The target is the bacterial UPF0102 protein EIL50_00425.

Target sequence: MSWRGSPKHVAYRKGVWGERLAALFLQLKGYRILARRYRTPVGELDVIAQKGAMIVAVEVKKRATLREAQEILAMCSHQRMYRALSFYLTHHGRYATYDIRLDGVCLGAWFFPVHMRGLSR

Starting nanobody, numbered sequentially along its chain: QVQLQESGGGLVQPGGSLRLSCAASGRLSSILDMSWFRQAPGKEREFVATAGDSERYTFYADSVQGRFTVSRDNAKNTVYLQMNSLKPEDTAVYYCAILLVLTRYTAKFYWGQGTQVTVSS

Modelled complex:
Amino acid sequence: MSWRGSPKHVAYRKGVWGERLAALFLQLKGYRILARRYRTPVGELDVIAQKGAMIVAVEVKKRATLREAQEILAMCSHQRMYRALSFYLTHHGRYATYDIRLDGVCLGAWFFPVHMRGLSR
Amino acid sequence: QVQLQESGGGLVQPGGSLRLSCAASGRLSSILDMSWFRQAPGKEREFVATAGDSERYTFYADSVQGRFTVSRDNAKNTVYLQMNSLKPEDTAVYYCAILLVLTRYTAKFYWGQGTQVTVSS
């Protein structure tokens, strides 16, 4: 399986797999994934998701341990996340009346995700 | 309660100008964005312009770029929309919206009632 061992292909997919796992985990919890790696002039959001009348910007952190991932998540700029999410909503008017929340998904070495609603445990 | 009051709409000939104002009052915490949207009959509400919490975060819809200028007066919690070179296609109800940060990790758009702008000969 020579192509499967390509260093470039493996490295690219390794970063993407963490985000895909987080998105799948959220879907199993009843969230609809609206966007991934959403780029704006004011920042990038890892995942934008919906559950009911709530639009959630989700930051995904993967580290060697779950505690390390949670620590890095706690340092994230909520202002950057709000600005990027506001940009999304101004360009997707159907969601503009929805409530907004900032969340995190933390992954440790074992890929067991922890969903932190409102960036809280 | 949060209240938004738009003013300045009216009837104007093509090529003319109007200046809209929207004042926010009530229980106001941190206002991140102050925005204008519009809705023409039979169409979805669409984004027009946003005045963010700094000049860097000012955005316009492509259809109004170069003709409309958004600004805000934070001391008065008021956003303005200077509309120049008006076209019949600009005819719509214009809505003011603010993105109000409710907690460290939640926010919501609040909406005004709208003001009618009609561009016709």

All structures and binding outcomes here are computed predictions, and nothing has been measured in the lab.

## Step 1: L32R/D33W

With L32R/D33W in CDR1, the nanobody is predicted to bind far more weakly than the starting design. Originally, L32 rests against the target's helical residues Y82 and R83, and D33 hydrogen-bonds to target S86. The variant has no reliable placement. A positive charge near R83 or tryptophan's bulk could be responsible.

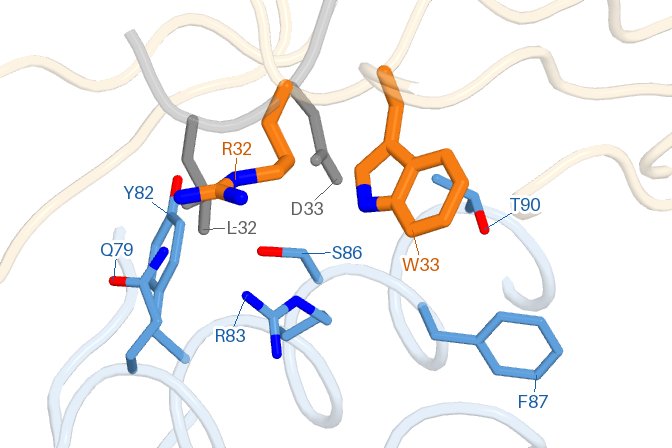
L32R/D33W, with old side chains in gray, new ones in orange, and target residues including Y82, R83 and S86 in blue. In every panel, a dashed line is a polar contact in that particular model; the text counts only contacts that most of the models share.

## Step 2: F59I/Y105L

F59I/Y105L weakens predicted binding. In CDR2, F59 covers target P41, V42 and F87, whereas isoleucine reaches only V42. In CDR3, leucine still meets target G118 but loses Y105's contact with L119 and its backbone hydrogen bonds to Y82 and L102. The smaller side chains seem to cover less surface, though their effects cannot be separated.

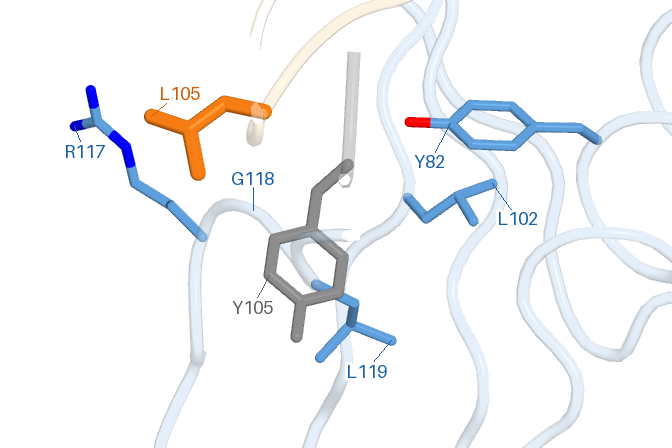
Y105L beside target Y82, L102, G118 and L119.

## Step 3: F109E

F109E alone gives a design predicted to bind much more weakly. The CDR3 phenylalanine lies against target L89 and I100, and with glutamate no convincing complex emerges. Burying a charge against these hydrophobic residues is probably costly.

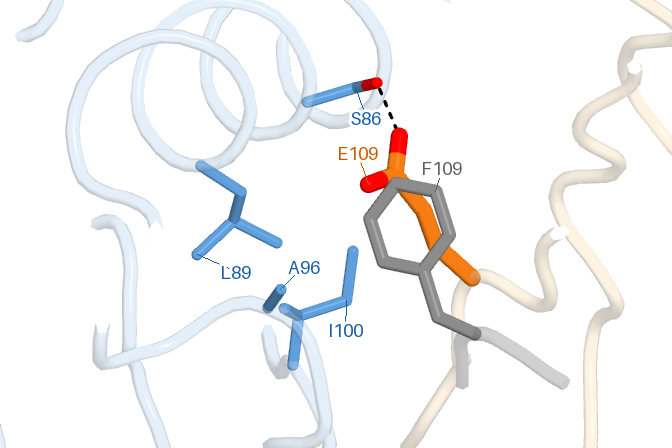
F109E among target S86, L89, A96 and I100.

## Step 4: Y105M/F109I

Predicted binding falls sharply with Y105M/F109I. The rings that meet target G118 and L119 (from Y105) and L89 and I100 (from F109) are gone, and the nanobody's position becomes uncertain. Both new side chains are hydrophobic, which suggests that greasiness alone is insufficient at one or both sites.

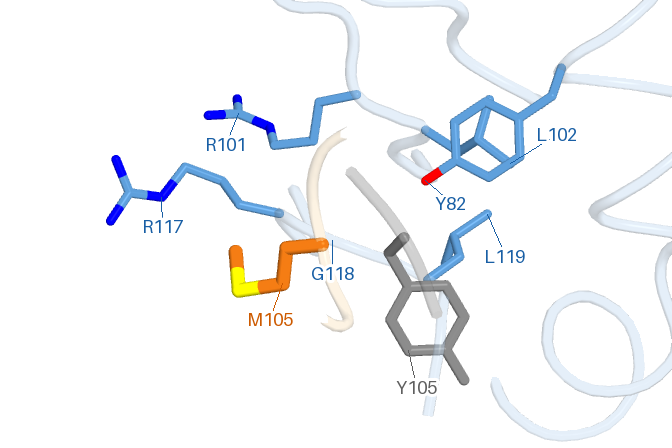
Y105M near target Y82, R101, G118 and L119.

## Step 5: L99I/R104K

The CDR3 pair L99I/R104K is predicted to bind more weakly, so the starting design stands. Binder residue 99 only grazes target Y82 and S86, before and after. R104's backbone hydrogen bond to target Y82 disappears, and lysine merely brushes S120. That loss may matter, but neither replacement is tested alone.

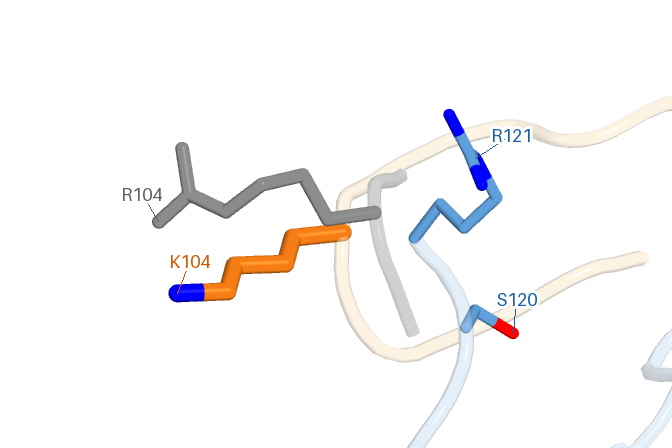
R104K near target S120 and R121, with the old binder laid onto the new pose.

## Step 6: Y57R/T106I

Y57R/T106I is predicted to bind more tightly and becomes the best design so far. In CDR2, Y57 contacts target V42 and R83; arginine instead lies against Q79 and hydrogen-bonds to it through the backbone. In CDR3, T106 contacts target Y82 and R101, while isoleucine settles against M54 and D99, where methionine plausibly suits a nonpolar neighbor.

The whole nanobody shifts too. Its framework R45 reaches target T90 and H91, while its D53 loses a salt bridge to target R83 and its D33 loses the bond to target S86. The gain could come from either replacement or from this new fit.

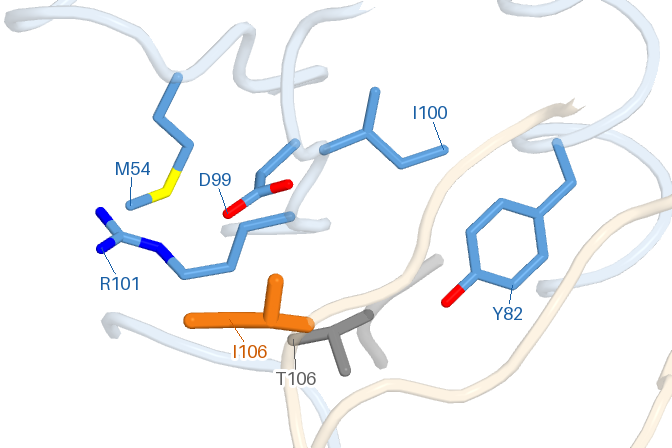
T106I beside target M54, Y82, D99 and R101.

## Step 7: L32V/D53E

Added to that design, L32V/D53E makes predicted binding far weaker. L32 now leans on target Y82 and R121, but the shorter valine leaves Y82 and hardly reaches R121. In CDR2, D53 has no stable partner, and glutamate gains a salt bridge to target R121. A new charge pair evidently does not guarantee improvement, perhaps because the lost packing matters more.

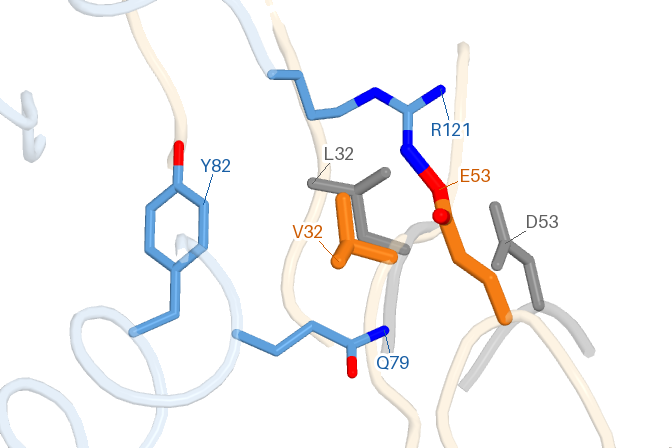
L32V/D53E with target Q79, Y82 and R121.

## Step 8: D33S/A107V

The D33S/A107V variant is predicted to bind much more weakly. Serine loses D33's faint contact with target Q79 and Y82. In CDR3, A107 pairs backbone to backbone with target strand residue I100, whereas valine pairs with H115 and R117 in a different binding arrangement. A branched side chain may fit the original pairing poorly, although D33S could also contribute.

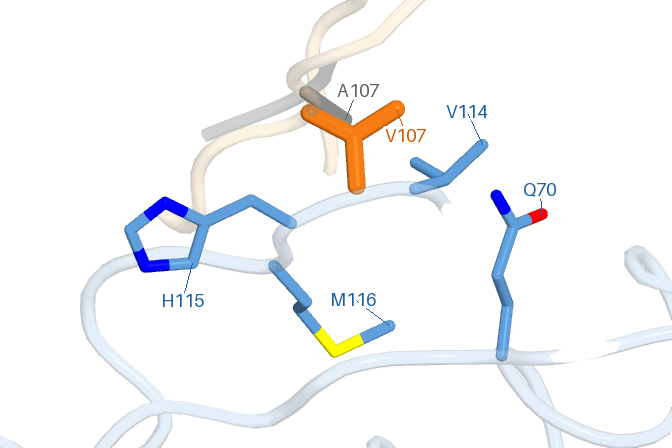
A107V near target V114, H115 and M116, with the old binder laid onto the new pose.

## Step 9: R57W/L99D

R57W/L99D brings a large drop in predicted binding. In the best design so far, R57 meets target Q79 and L99 rests on target Y82; the variant cannot be placed with confidence. Aspartate would put a charge against an aromatic ring, and tryptophan may be too rigid to substitute for arginine.

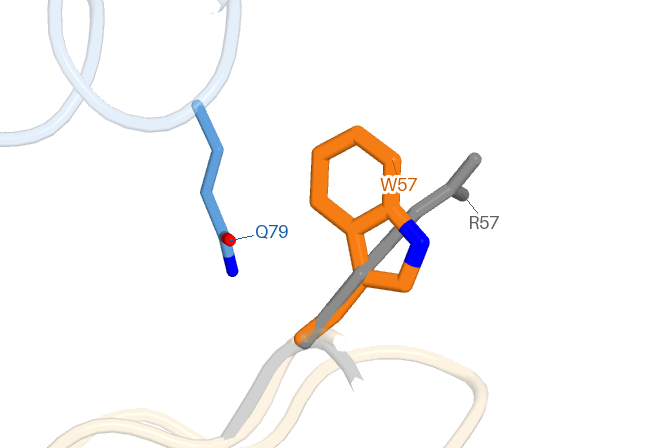
R57W beside target Q79, with the variant laid onto the earlier design's pose.

## Step 10: L32Y/L99I

With L32Y/L99I, the nanobody is predicted to bind more tightly, and both replacements carry forward. Tyrosine keeps leucine's contact with target Y82 but trades R121 for Q79, hydrogen-bonding to its backbone. Binder residue 99 stays against Y82, and framework F37 picks up target F87. The new bond may help, but neither replacement can claim the credit. L99I also appears in the weaker pair of step 5, so a pair's result need not apply to each member.

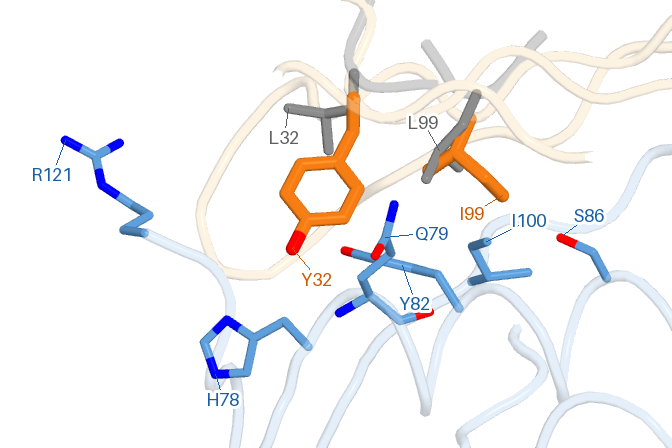
L32Y/L99I among target Q79, Y82, S86 and R121.

## Step 11: F109N

F109N is predicted to bind far more weakly than the best design so far. Phenylalanine here spans target S86, L89 and T90. Asparagine keeps L89 and hydrogen-bonds to S86, but loses T90. A small polar group appears to be a poor substitute for a broad ring, even when it finds a partner.

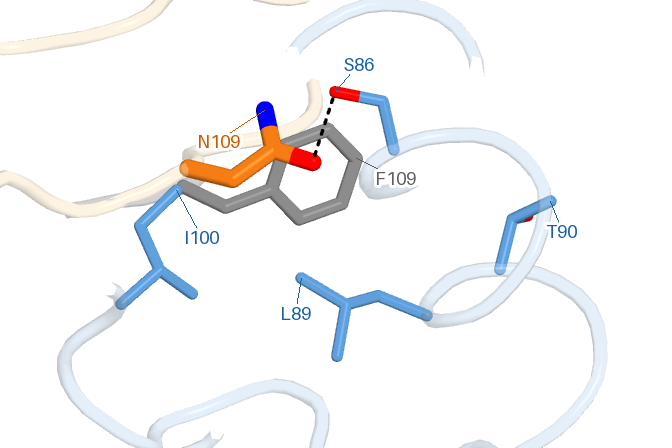
F109N against target S86, L89 and T90.

## Step 12: I99L/R104P

Predicted binding is much weaker with I99L/R104P. I99 sits against target Y82, which the restored leucine only skims. R104 lies along target R121, while proline makes just glancing contact with L119, S120 and R121. Looser packing at either site could explain this, as could proline's constraint on the CDR3 backbone.

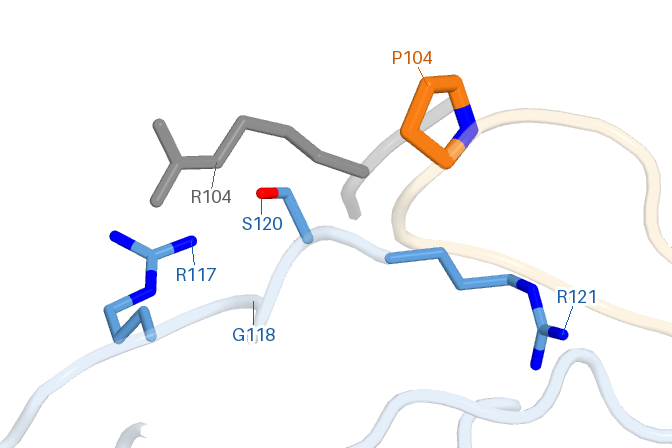
R104P near target R117, G118, S120 and R121.

## Step 13: A107Y

On its own, A107Y is predicted to bind more weakly. Tyrosine preserves alanine's contacts with target Y82 and I100, including the backbone pairing, and adds a hydrogen bond to Y82 and contact with R121. These gains do not explain the outcome. The binder's Y32 loses its packing against target Q79, so the larger ring may disturb the fit nearby.

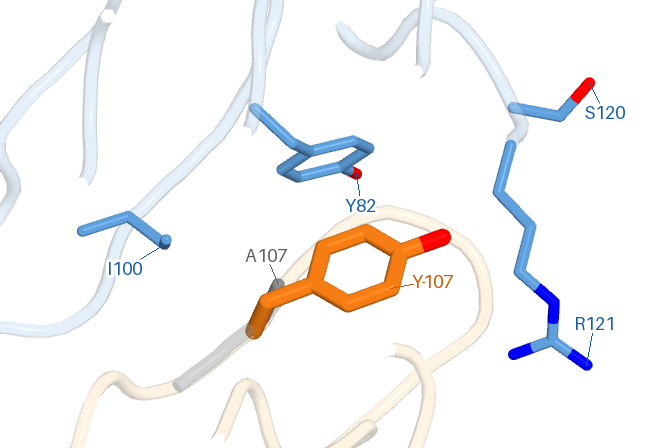
A107Y with target Y82, I100 and R121.

## Step 14: Y32S

Y32S tightens predicted binding and is kept. Serine still touches target Y82 but gives up tyrosine's contacts with Q79. Its CDR1 neighbors take over: I31 and D33 form backbone hydrogen bonds to target Q79, and D33 settles against target R83. The smaller side chain probably lets the loop approach the helix more closely.

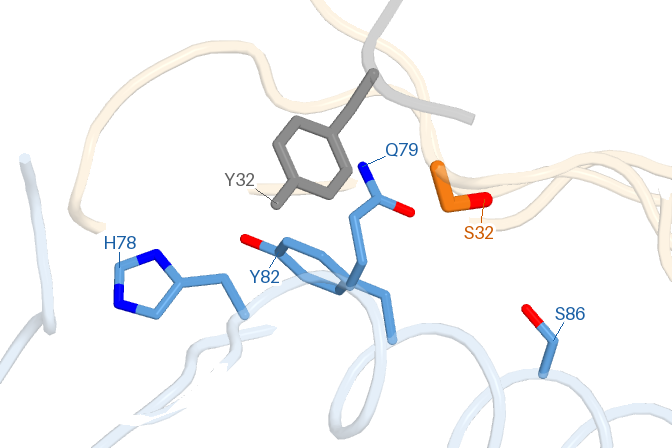
Y32S beside target H78, Q79, Y82 and S86.

## Step 15: S32T/K108Y

S32T/K108Y is predicted to bind far more weakly and is dropped. Beforehand, S32 touches target Y82, while CDR3's K108 forms a salt bridge with target D99 and a hydrogen bond to the backbone of T97. The variant has no dependable pose. Tyrosine removes the positive charge, and threonine's extra methyl may crowd CDR1; either could account for the loss.

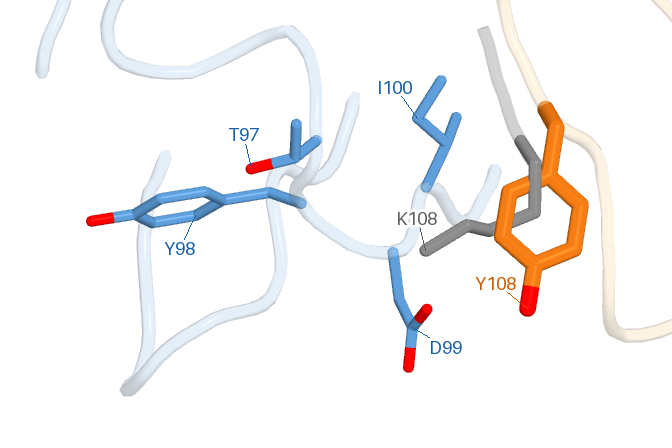
K108Y near target T97, Y98 and D99, with the variant laid onto the earlier design's pose.

## What this target wants

The best design overall carries L32S/Y57R/L99I/T106I and is predicted to bind far more tightly than the start, with a confidently modelled interface.

Final sequence: QVQLQESGGGLVQPGGSLRLSCAASGRLSSISDMSWFRQAPGKEREFVATAGDSERRTFYADSVQGRFTVSRDNAKNTVYLQMNSLKPEDTAVYYCAIILVLTRYIAKFYWGQGTQVTVSS

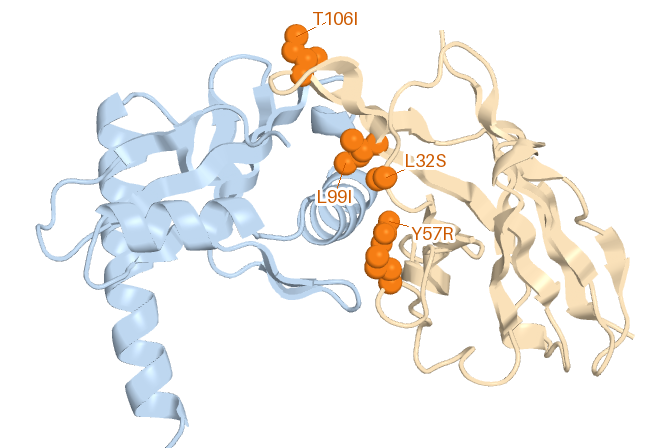
The final complex, with the target in pale blue, the binder in pale orange, and side chains that differ from the start as orange spheres.

Along the target helix from Q79 to H91, the predictions favor hydrophobic cover. The clearest case is the binder's F109, against target S86, L89 and nearby A96, where glutamate and asparagine each cost a great deal. The binder's I99 and V101 cover target Y82, while framework F37, R45 and W111 meet T90.

In CDR1, the predictions favor serine over tyrosine at position 32, with the neighboring backbone reaching target Q79 and D33 pairing with target R83. Small size is no general rule, since the valine and threonine variants, each with a second replacement, fare badly.

At the target strand, the favored design has a small A107 pairing with target I100, a positive K108 facing target D99, and I106 alongside. Support for I106 is shared with R57, which lies against target Q79.

The predictions argue against polar residues at binder position 109 and extra bulk at 107. Less certainly, because these replacements come in pairs, they argue against losing the rings at 59 and 105 or the charges at 33, 104 and 108. They also caution against trading established packing for a new hydrogen bond or salt bridge.